Replacements in a nanobody modelled against a RelE/ParE family toxin

The target is a type II toxin-antitoxin system RelE/ParE family toxin from Lachnospiraceae.

Target sequence: MNYKIVYSPVAVADMGQAWDEIYEASVDFDIADNYIADLRAKLKTVSKCPKTGERLYYEGIFTGIYYVSHKKYSAFYRIRDGRIEVGRVLYNRSEHISIVIKSMDEE

Starting nanobody, numbered sequentially along the chain: QVQLQESGGGLVQAGGSLRLSCVASGRIYSTDLNVWFRQAPGKERKFVAAITLSVTNYAESVKGRFTISRDNAKNTVHLQMNSLKPEDTAVYYCHSEPEYSDNEYWGKGTQVTVSS

Co-folded model of the target and the binder:
Amino acid sequence: MNYKIVYSPVAVADMGQAWDEIYEASVDFDIADNYIADLRAKLKTVSKCPKTGERLYYEGIFTGIYYVSHKKYSAFYRIRDGRIEVGRVLYNRSEHISIVIKSMDEE
Amino acid sequence: QVQLQESGGGLVQAGGSLRLSCVASGRIYSTDLNVWFRQAPGKERKFVAAITLSVTNYAESVKGRFTISRDNAKNTVHLQMNSLKPEDTAVYYCHSEPEYSDNEYWGKGTQVTVSS
């Protein structure tokens, strides 16, 4: 099945921040644009089988959150109701795991 | 309106290699999603690999052995299959989804048989 990809407002803001960080490092608009485009495209490559994404574990337990990575950035998503719901897009840092879990934890 | 035609299948011994090609009757754009699926007899069609822009994704069972690529100038998508195993035996289908359309296209499939 083809899953629809939806980005939360926070994930959109995250991508804008990632773009700024990539631009600051490269000083090249095309590098930043292509980087974000490739990250979005990586999500599209899992749309036919969303469970092929990497699984996010916390203290050895699967959180129910999946992610894809392109170079140094990861997009974190949940699979719900035929959708890939992208909640965060963050630089690959271990301290971001708790941020991802807290921001994407819905009670 | 787009027609997809697979080729390159056949009989190969375990450990061998095959290269599948999928030629489109129309232009392939870098933003199109191109996918290989496979279907063993009596089984569901399963995802193998996908490509769009410069990024790829693979089913776990084929990672490190299969490589998807495409040549947009020749409207062709490839699947390089190395270290083939008997469980790779299936009909392989080429699939395409244009970025700006809800249309999806399927080839008729090419048989790959891996003997032990």

All complexes here are computed models, so structures and binding outcomes alike are predictions rather than measurements.

The first variant is L33Q+I51Y, with the starting nanobody as the reference. Binder Leu33, in CDR1, packs against target Lys44 and Lys48, while Ile51, in CDR2, grazes target Thr45. In a word, the prediction is worse, and by a wide margin. No reliable pose emerges. Glutamine may suit the lysines' nonpolar stems poorly, or tyrosine may be too bulky.

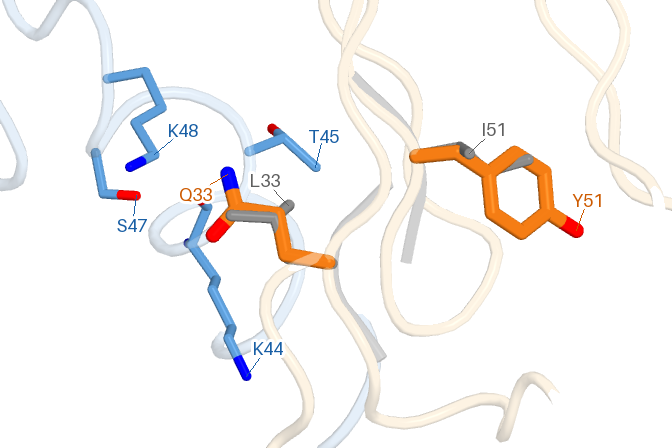
L33Q+I51Y overlaid on the reference pose near target Lys44, Thr45 and Lys48, with old side chains gray, new ones orange and target residues blue. Dashes in these pictures mark polar contacts in a single prediction; the text follows the consensus of the predictions, so the two can differ.

In T52I+E97R, binder Thr52 starts against target Ala41 and Lys44, and CDR3's Glu97 hydrogen-bonds to target Asn2 and forms a salt bridge with Lys48. With both replacements in, predicted affinity is much lower. The model finds no convincing placement. Arginine would put positive charge beside a lysine, and isoleucine may crowd the target helix.

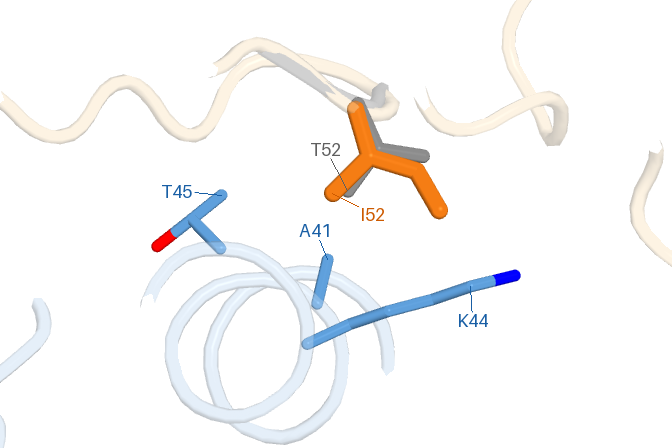
T52I overlaid on the reference pose near target Ala41, Lys44 and Thr45.

Y58F+A59V changes two CDR2 residues that only brush the target's Thr52. This variant is predicted to associate more readily and becomes the reference. Both contacts stay marginal, but framework Phe47 now packs on target Lys48, suggesting an indirect benefit.

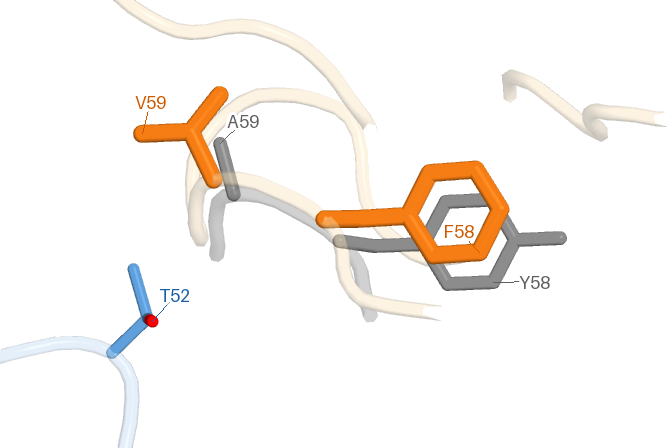
Y58F+A59V beside target Thr52.

Y100S+N103A replaces two CDR3 residues with no lasting hold on the target. The predicted verdict is better, and the pair is carried forward. Neither new residue makes steady contact, so the contacts leave this gain unexplained.

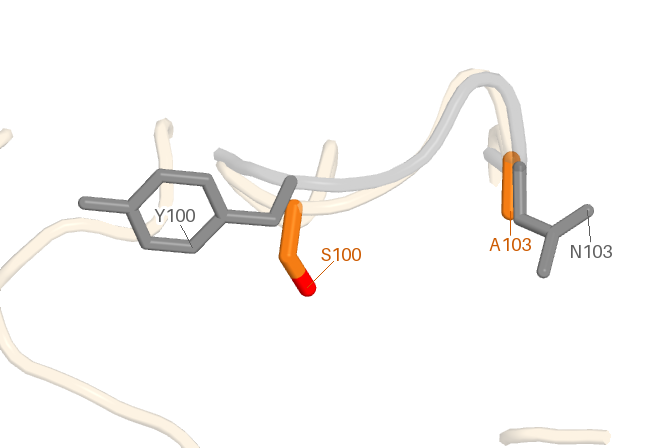
Y100S+N103A, with no target residue close enough to draw.

Next is A50L+S54Q, in CDR2, where Ala50 rests on target Thr45 and Ser54 hydrogen-bonds to target Asp38. Predicted affinity falls steeply. The binder has no dependable pose. Leucine may overfill the space at Thr45, or glutamine may miss serine's hydrogen bond.

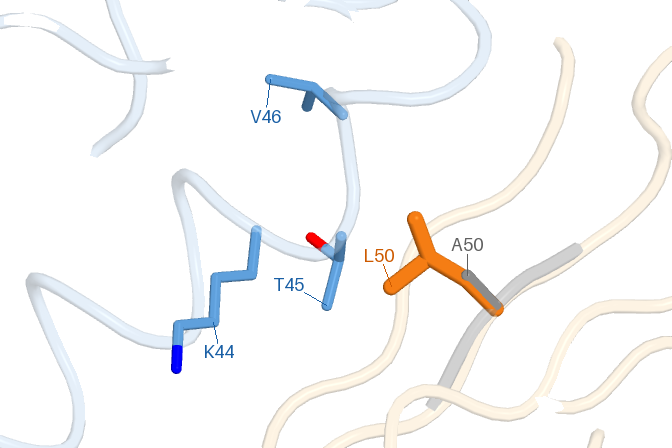
A50L overlaid on the reference pose near target Lys44, Thr45 and Val46.

L33E+H95Q alters binder Leu33, now packed on target Lys44, and CDR3's His95, which hydrogen-bonds to target Lys48. The variant is expected to associate far less readily than the reference. Its pose is uncertain. Although glutamate complements lysine's charge, that apparently cannot make up for losing the leucine, the histidine or both.

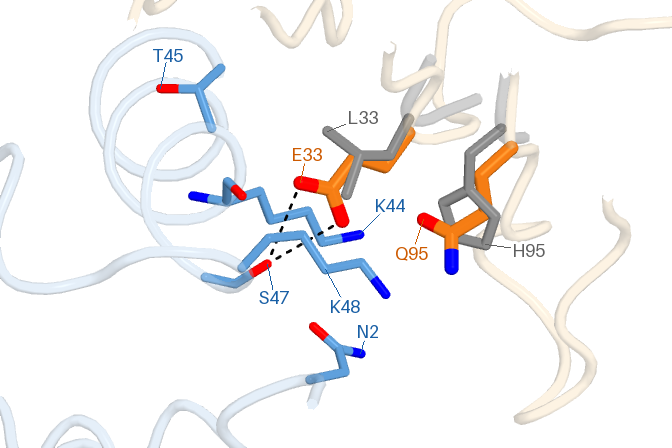
L33E+H95Q near target Asn2, Lys44 and Lys48.

T52A shortens the binder threonine lying against target Ala41 and Lys44. Summed up in a word, the prediction is better, and this becomes the reference. Ala52 only skims target Ala41 and Thr45. A smaller side chain may let CDR2 settle against the helix, which also fits the earlier loss with isoleucine.

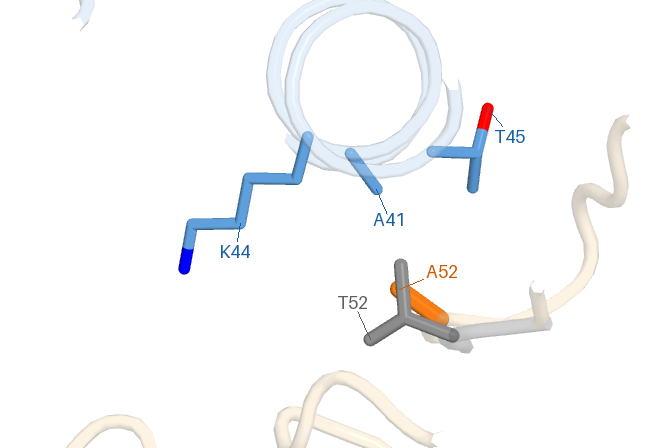
T52A near target Ala41, Lys44 and Thr45.

T31S+L33S trims two CDR1 residues: Thr31 grazes target Lys44, and Leu33 packs against it. Once both serines are in place, computed affinity is much lower. Neither keeps a steady contact. Losing leucine's nonpolar surface is the likelier cost, since threonine touched so little.

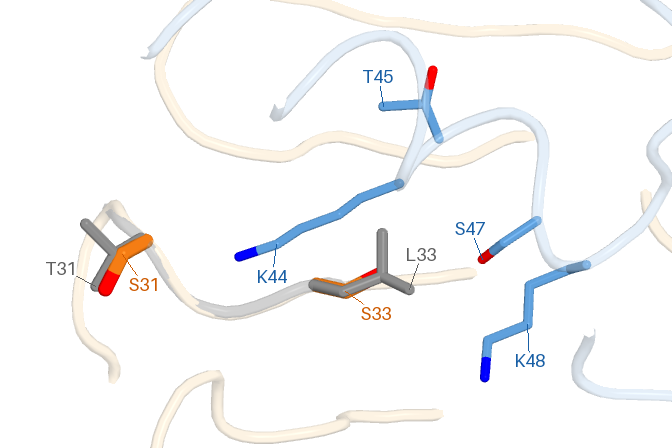
T31S+L33S near target Lys44, Thr45 and Lys48.

In V55F+F58H, binder Val55 starts against target Ala41 and Lys42, and Phe58 brushes target Thr52. The variant is predicted to associate less readily. Phe55 reaches target Asp38, Lys42 and His70, while His58 makes no lasting contact. Meanwhile, binder Leu53 leaves target Ala37, and the hydrogen bonds from binder Ser54 to Asp38 and Thr56 to Lys42 disappear. The large ring probably displaces its neighbours.

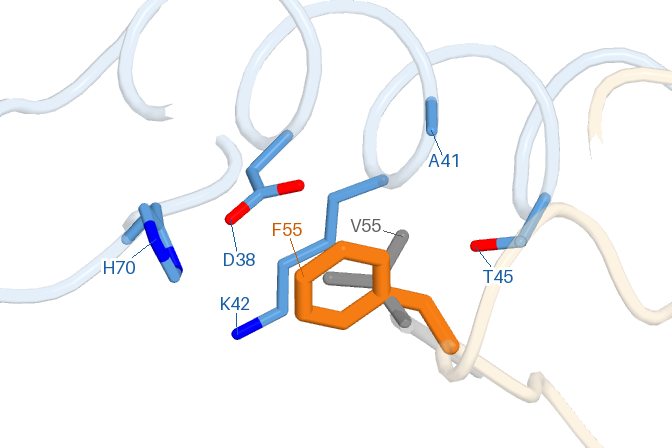
V55F near target Asp38, Ala41, Lys42 and His70.

A50S+S54G revisits binder Ala50, on target Thr45, and Ser54, bonded to target Asp38. The predicted verdict is far worse. No trustworthy pose results. Serine brings a hydroxyl into a packing site, and glycine removes a hydrogen-bonding side chain, so either could be responsible.

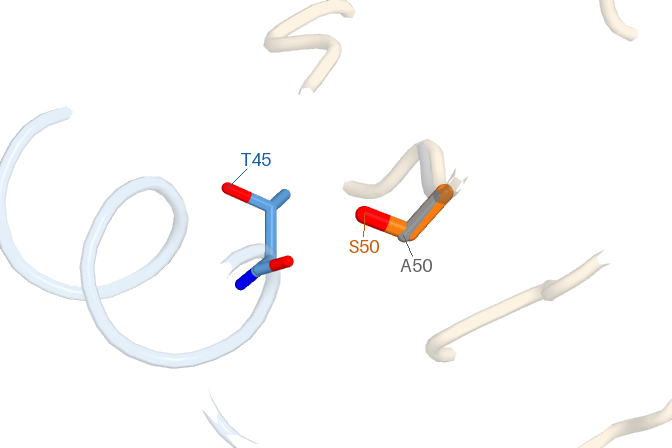
A50S overlaid on the reference pose near target Thr45.

L33D+E97L replaces the leucine on target Lys44 and the glutamate paired with target Lys48. With these replacements, expected affinity drops sharply. The model cannot place the binder with confidence. The pair probably puts each chemistry in an unsuitable spot, with charge where packing was and hydrocarbon where a salt bridge was.

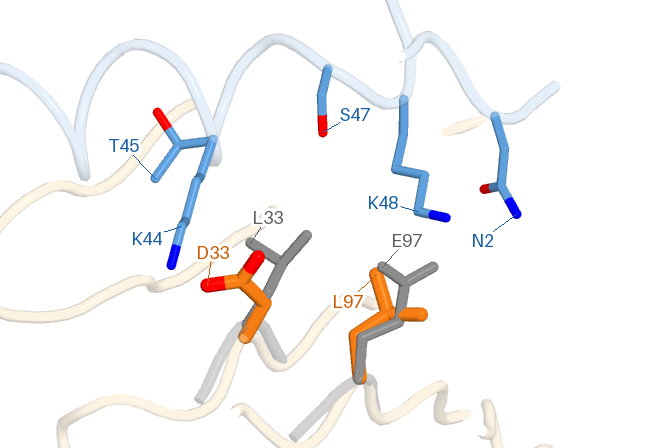
L33D+E97L overlaid on the reference pose near target Asn2, Lys44 and Lys48.

T31A+S54R changes binder Thr31, barely in reach of target Lys44, and Ser54, hydrogen-bonded to target Asp38. The variant is predicted to associate more readily and takes over as the reference. Ala31 makes a backbone hydrogen bond to Lys44. Arg54 packs along target Asn34 and Asp38 and forms a salt bridge with the aspartate, which suits its long, positive side chain. Either replacement, or both, could supply the gain.

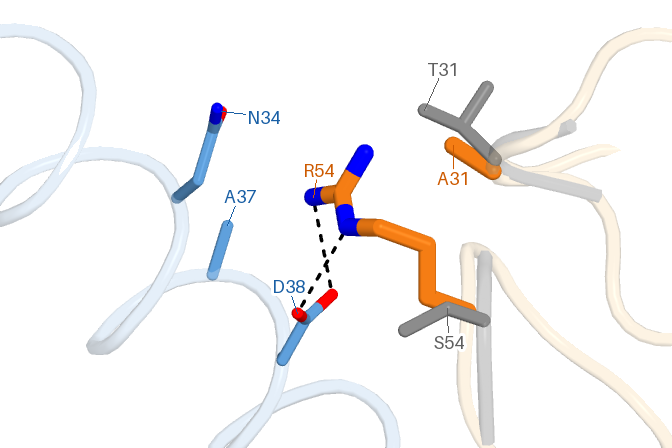
T31A+S54R, with target Asn34, Ala37 and Asp38 drawn.

A31W+E104T replaces that backbone-bonded alanine and a CDR3 glutamate that grazes target Asn2. In brief, the prediction is much worse. Trp31 keeps the bond to Lys44, and binder Glu99 gains a salt bridge to it, but Thr104 has no steady contact and binder Val35 loses its packing on target Lys48. Added bulk or lost negative charge may unsettle the fit.

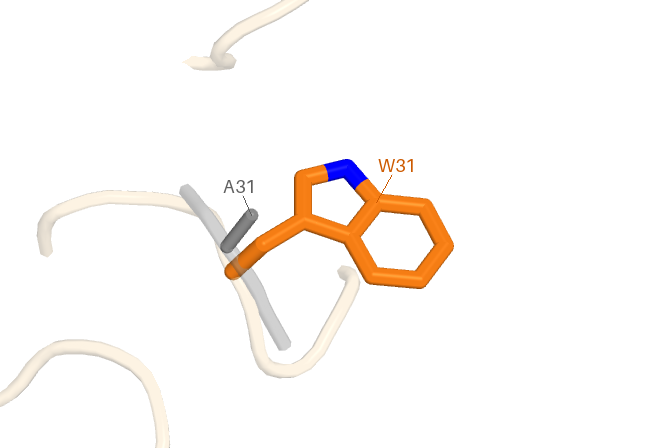
A31W, with no target residue close enough to draw.

L33I+T56S involves binder Leu33, on target Lys44, and Thr56, which has a backbone hydrogen bond to target Lys42. Once both are replaced, predicted affinity is lower. The two contacts survive, so they do not explain the decline, though side-chain shape may matter.

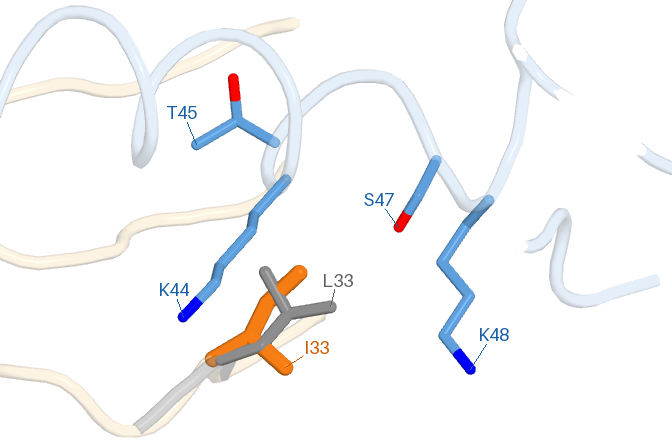
L33I near target Lys44, Thr45 and Lys48.

L33S+E99Y changes binder Leu33 and CDR3's Glu99, which meet target Lys44 firmly and faintly, respectively. The variant is modelled as associating far less readily. Ser33 hardly reaches the lysine, Tyr99 has no lasting contact, and binder Val55 slips off target Asp38. A salt bridge from binder Glu104 to target Lys48 appears, but seemingly cannot offset the lost packing.

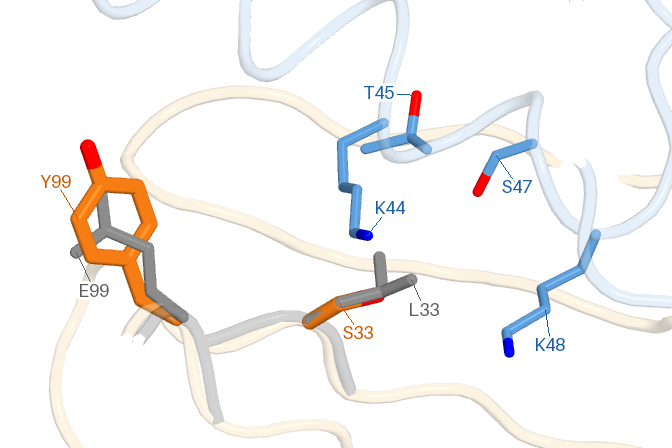
L33S+E99Y near target Lys44, Thr45 and Lys48.

A31Y+A50I enlarges two binder alanines, one backbone-bonded to target Lys44 and the other against target Thr45. The predicted verdict is far worse. Tyr31 loses the bond and just grazes target Ala37. Ile50 still packs on Thr45, but binder Val55 and Asn57 lose their packing on target Asp38 and Val46, respectively. The extra bulk plausibly pushes CDR2 away.

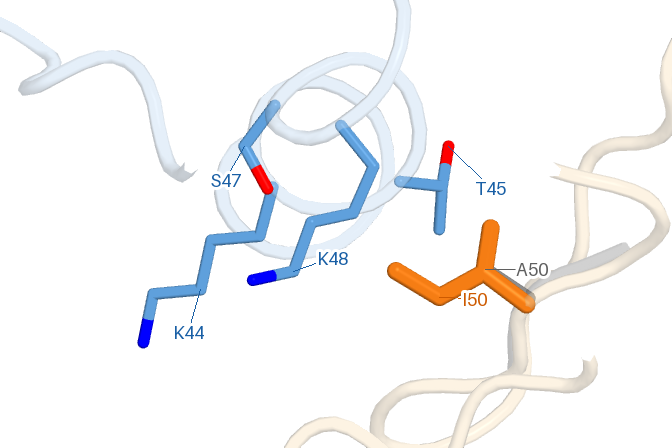
A50I near target Lys44, Thr45 and Lys48.

In L33M+F58P, binder Leu33 starts on target Lys44, and Phe58 at the edge of target Thr52. With this pair, computed affinity is much lower. Met33 packs on both Lys44 and Lys48, and binder Glu104 pairs with Lys48. However, Pro58 makes no steady contact, binder Val35 leaves Lys48, and Asn57 leaves target Val46. Proline may distort the neighbouring backbone, although methionine cannot be excluded as a cause.

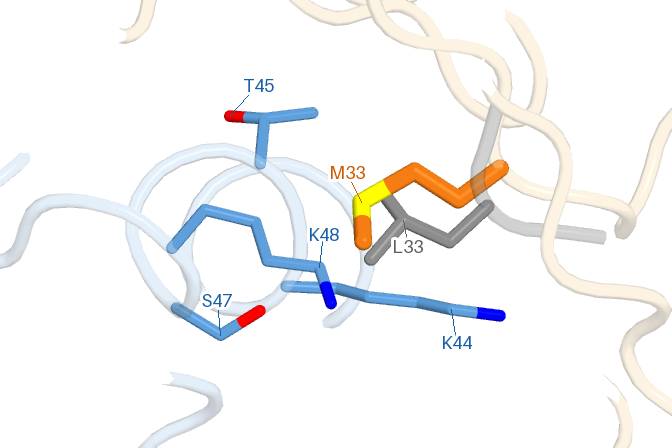
L33M near target Lys44, Thr45 and Lys48.

R54F replaces the arginine that lies along target Asn34 and forms a salt bridge with Asp38. The variant is predicted to associate less readily than the reference. Phe54 barely reaches Asp38. As a lone replacement, it suggests that arginine's charge and reach are useful here and that bulk is no substitute.

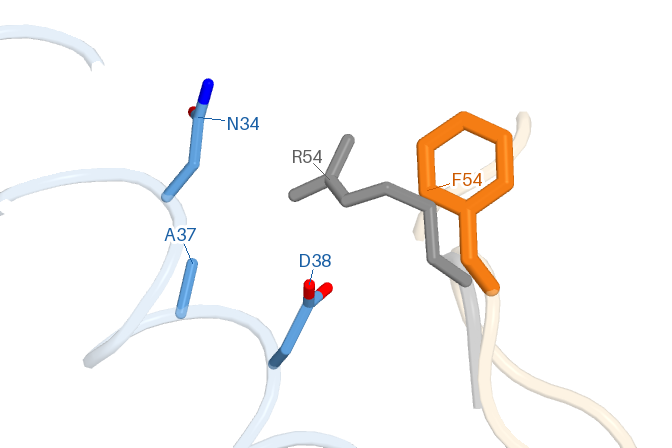
R54F near target Asn34, Ala37 and Asp38.

The best design overall carries T31A+T52A+S54R+Y58F+A59V+Y100S+N103A. It is predicted to bind far better than the starting nanobody, with a confidently modelled interface.

Final sequence: QVQLQESGGGLVQAGGSLRLSCVASGRIYSADLNVWFRQAPGKERKFVAAIALRVTNFVESVKGRFTISRDNAKNTVHLQMNSLKPEDTAVYYCHSEPESSDAEYWGKGTQVTVSS

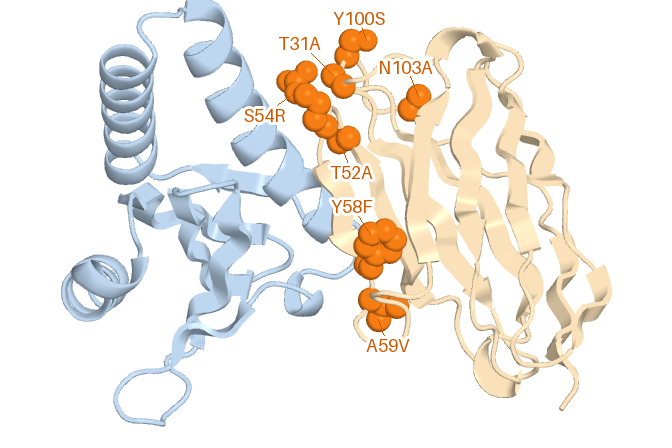
The whole final complex, with the target pale blue, the binder pale orange and side chains that differ from the start as orange spheres.

Along the target helix from Asn34 to Val46, the predictions favor a close-fitting CDR2. That means alanine at binder positions 50 and 52, nonpolar Leu53 and Val55 around target Ala41, and positive Arg54 facing target Asp38. Binder Thr56 adds a backbone hydrogen bond to target Lys42, and Asn57 hydrogen-bonds to target Thr45 and Thr52.

At the target's Lys44 and Lys48, they favor nonpolar packing combined with polar partners. Binder Leu33 packs on Lys44, to which the small Ala31 makes a backbone hydrogen bond. Binder Val35, Phe37 and Phe47 pack on Lys48, while His95 and the acidic Glu97 supply its hydrogen bond and salt bridge.

The predictions discourage bulk at binder positions 31, 50, 52 and 55, serine at 50, proline at 58, removing the acid at 97, and every replacement tried for Leu33. Each of these came paired with another change, so the individual warnings remain inferences.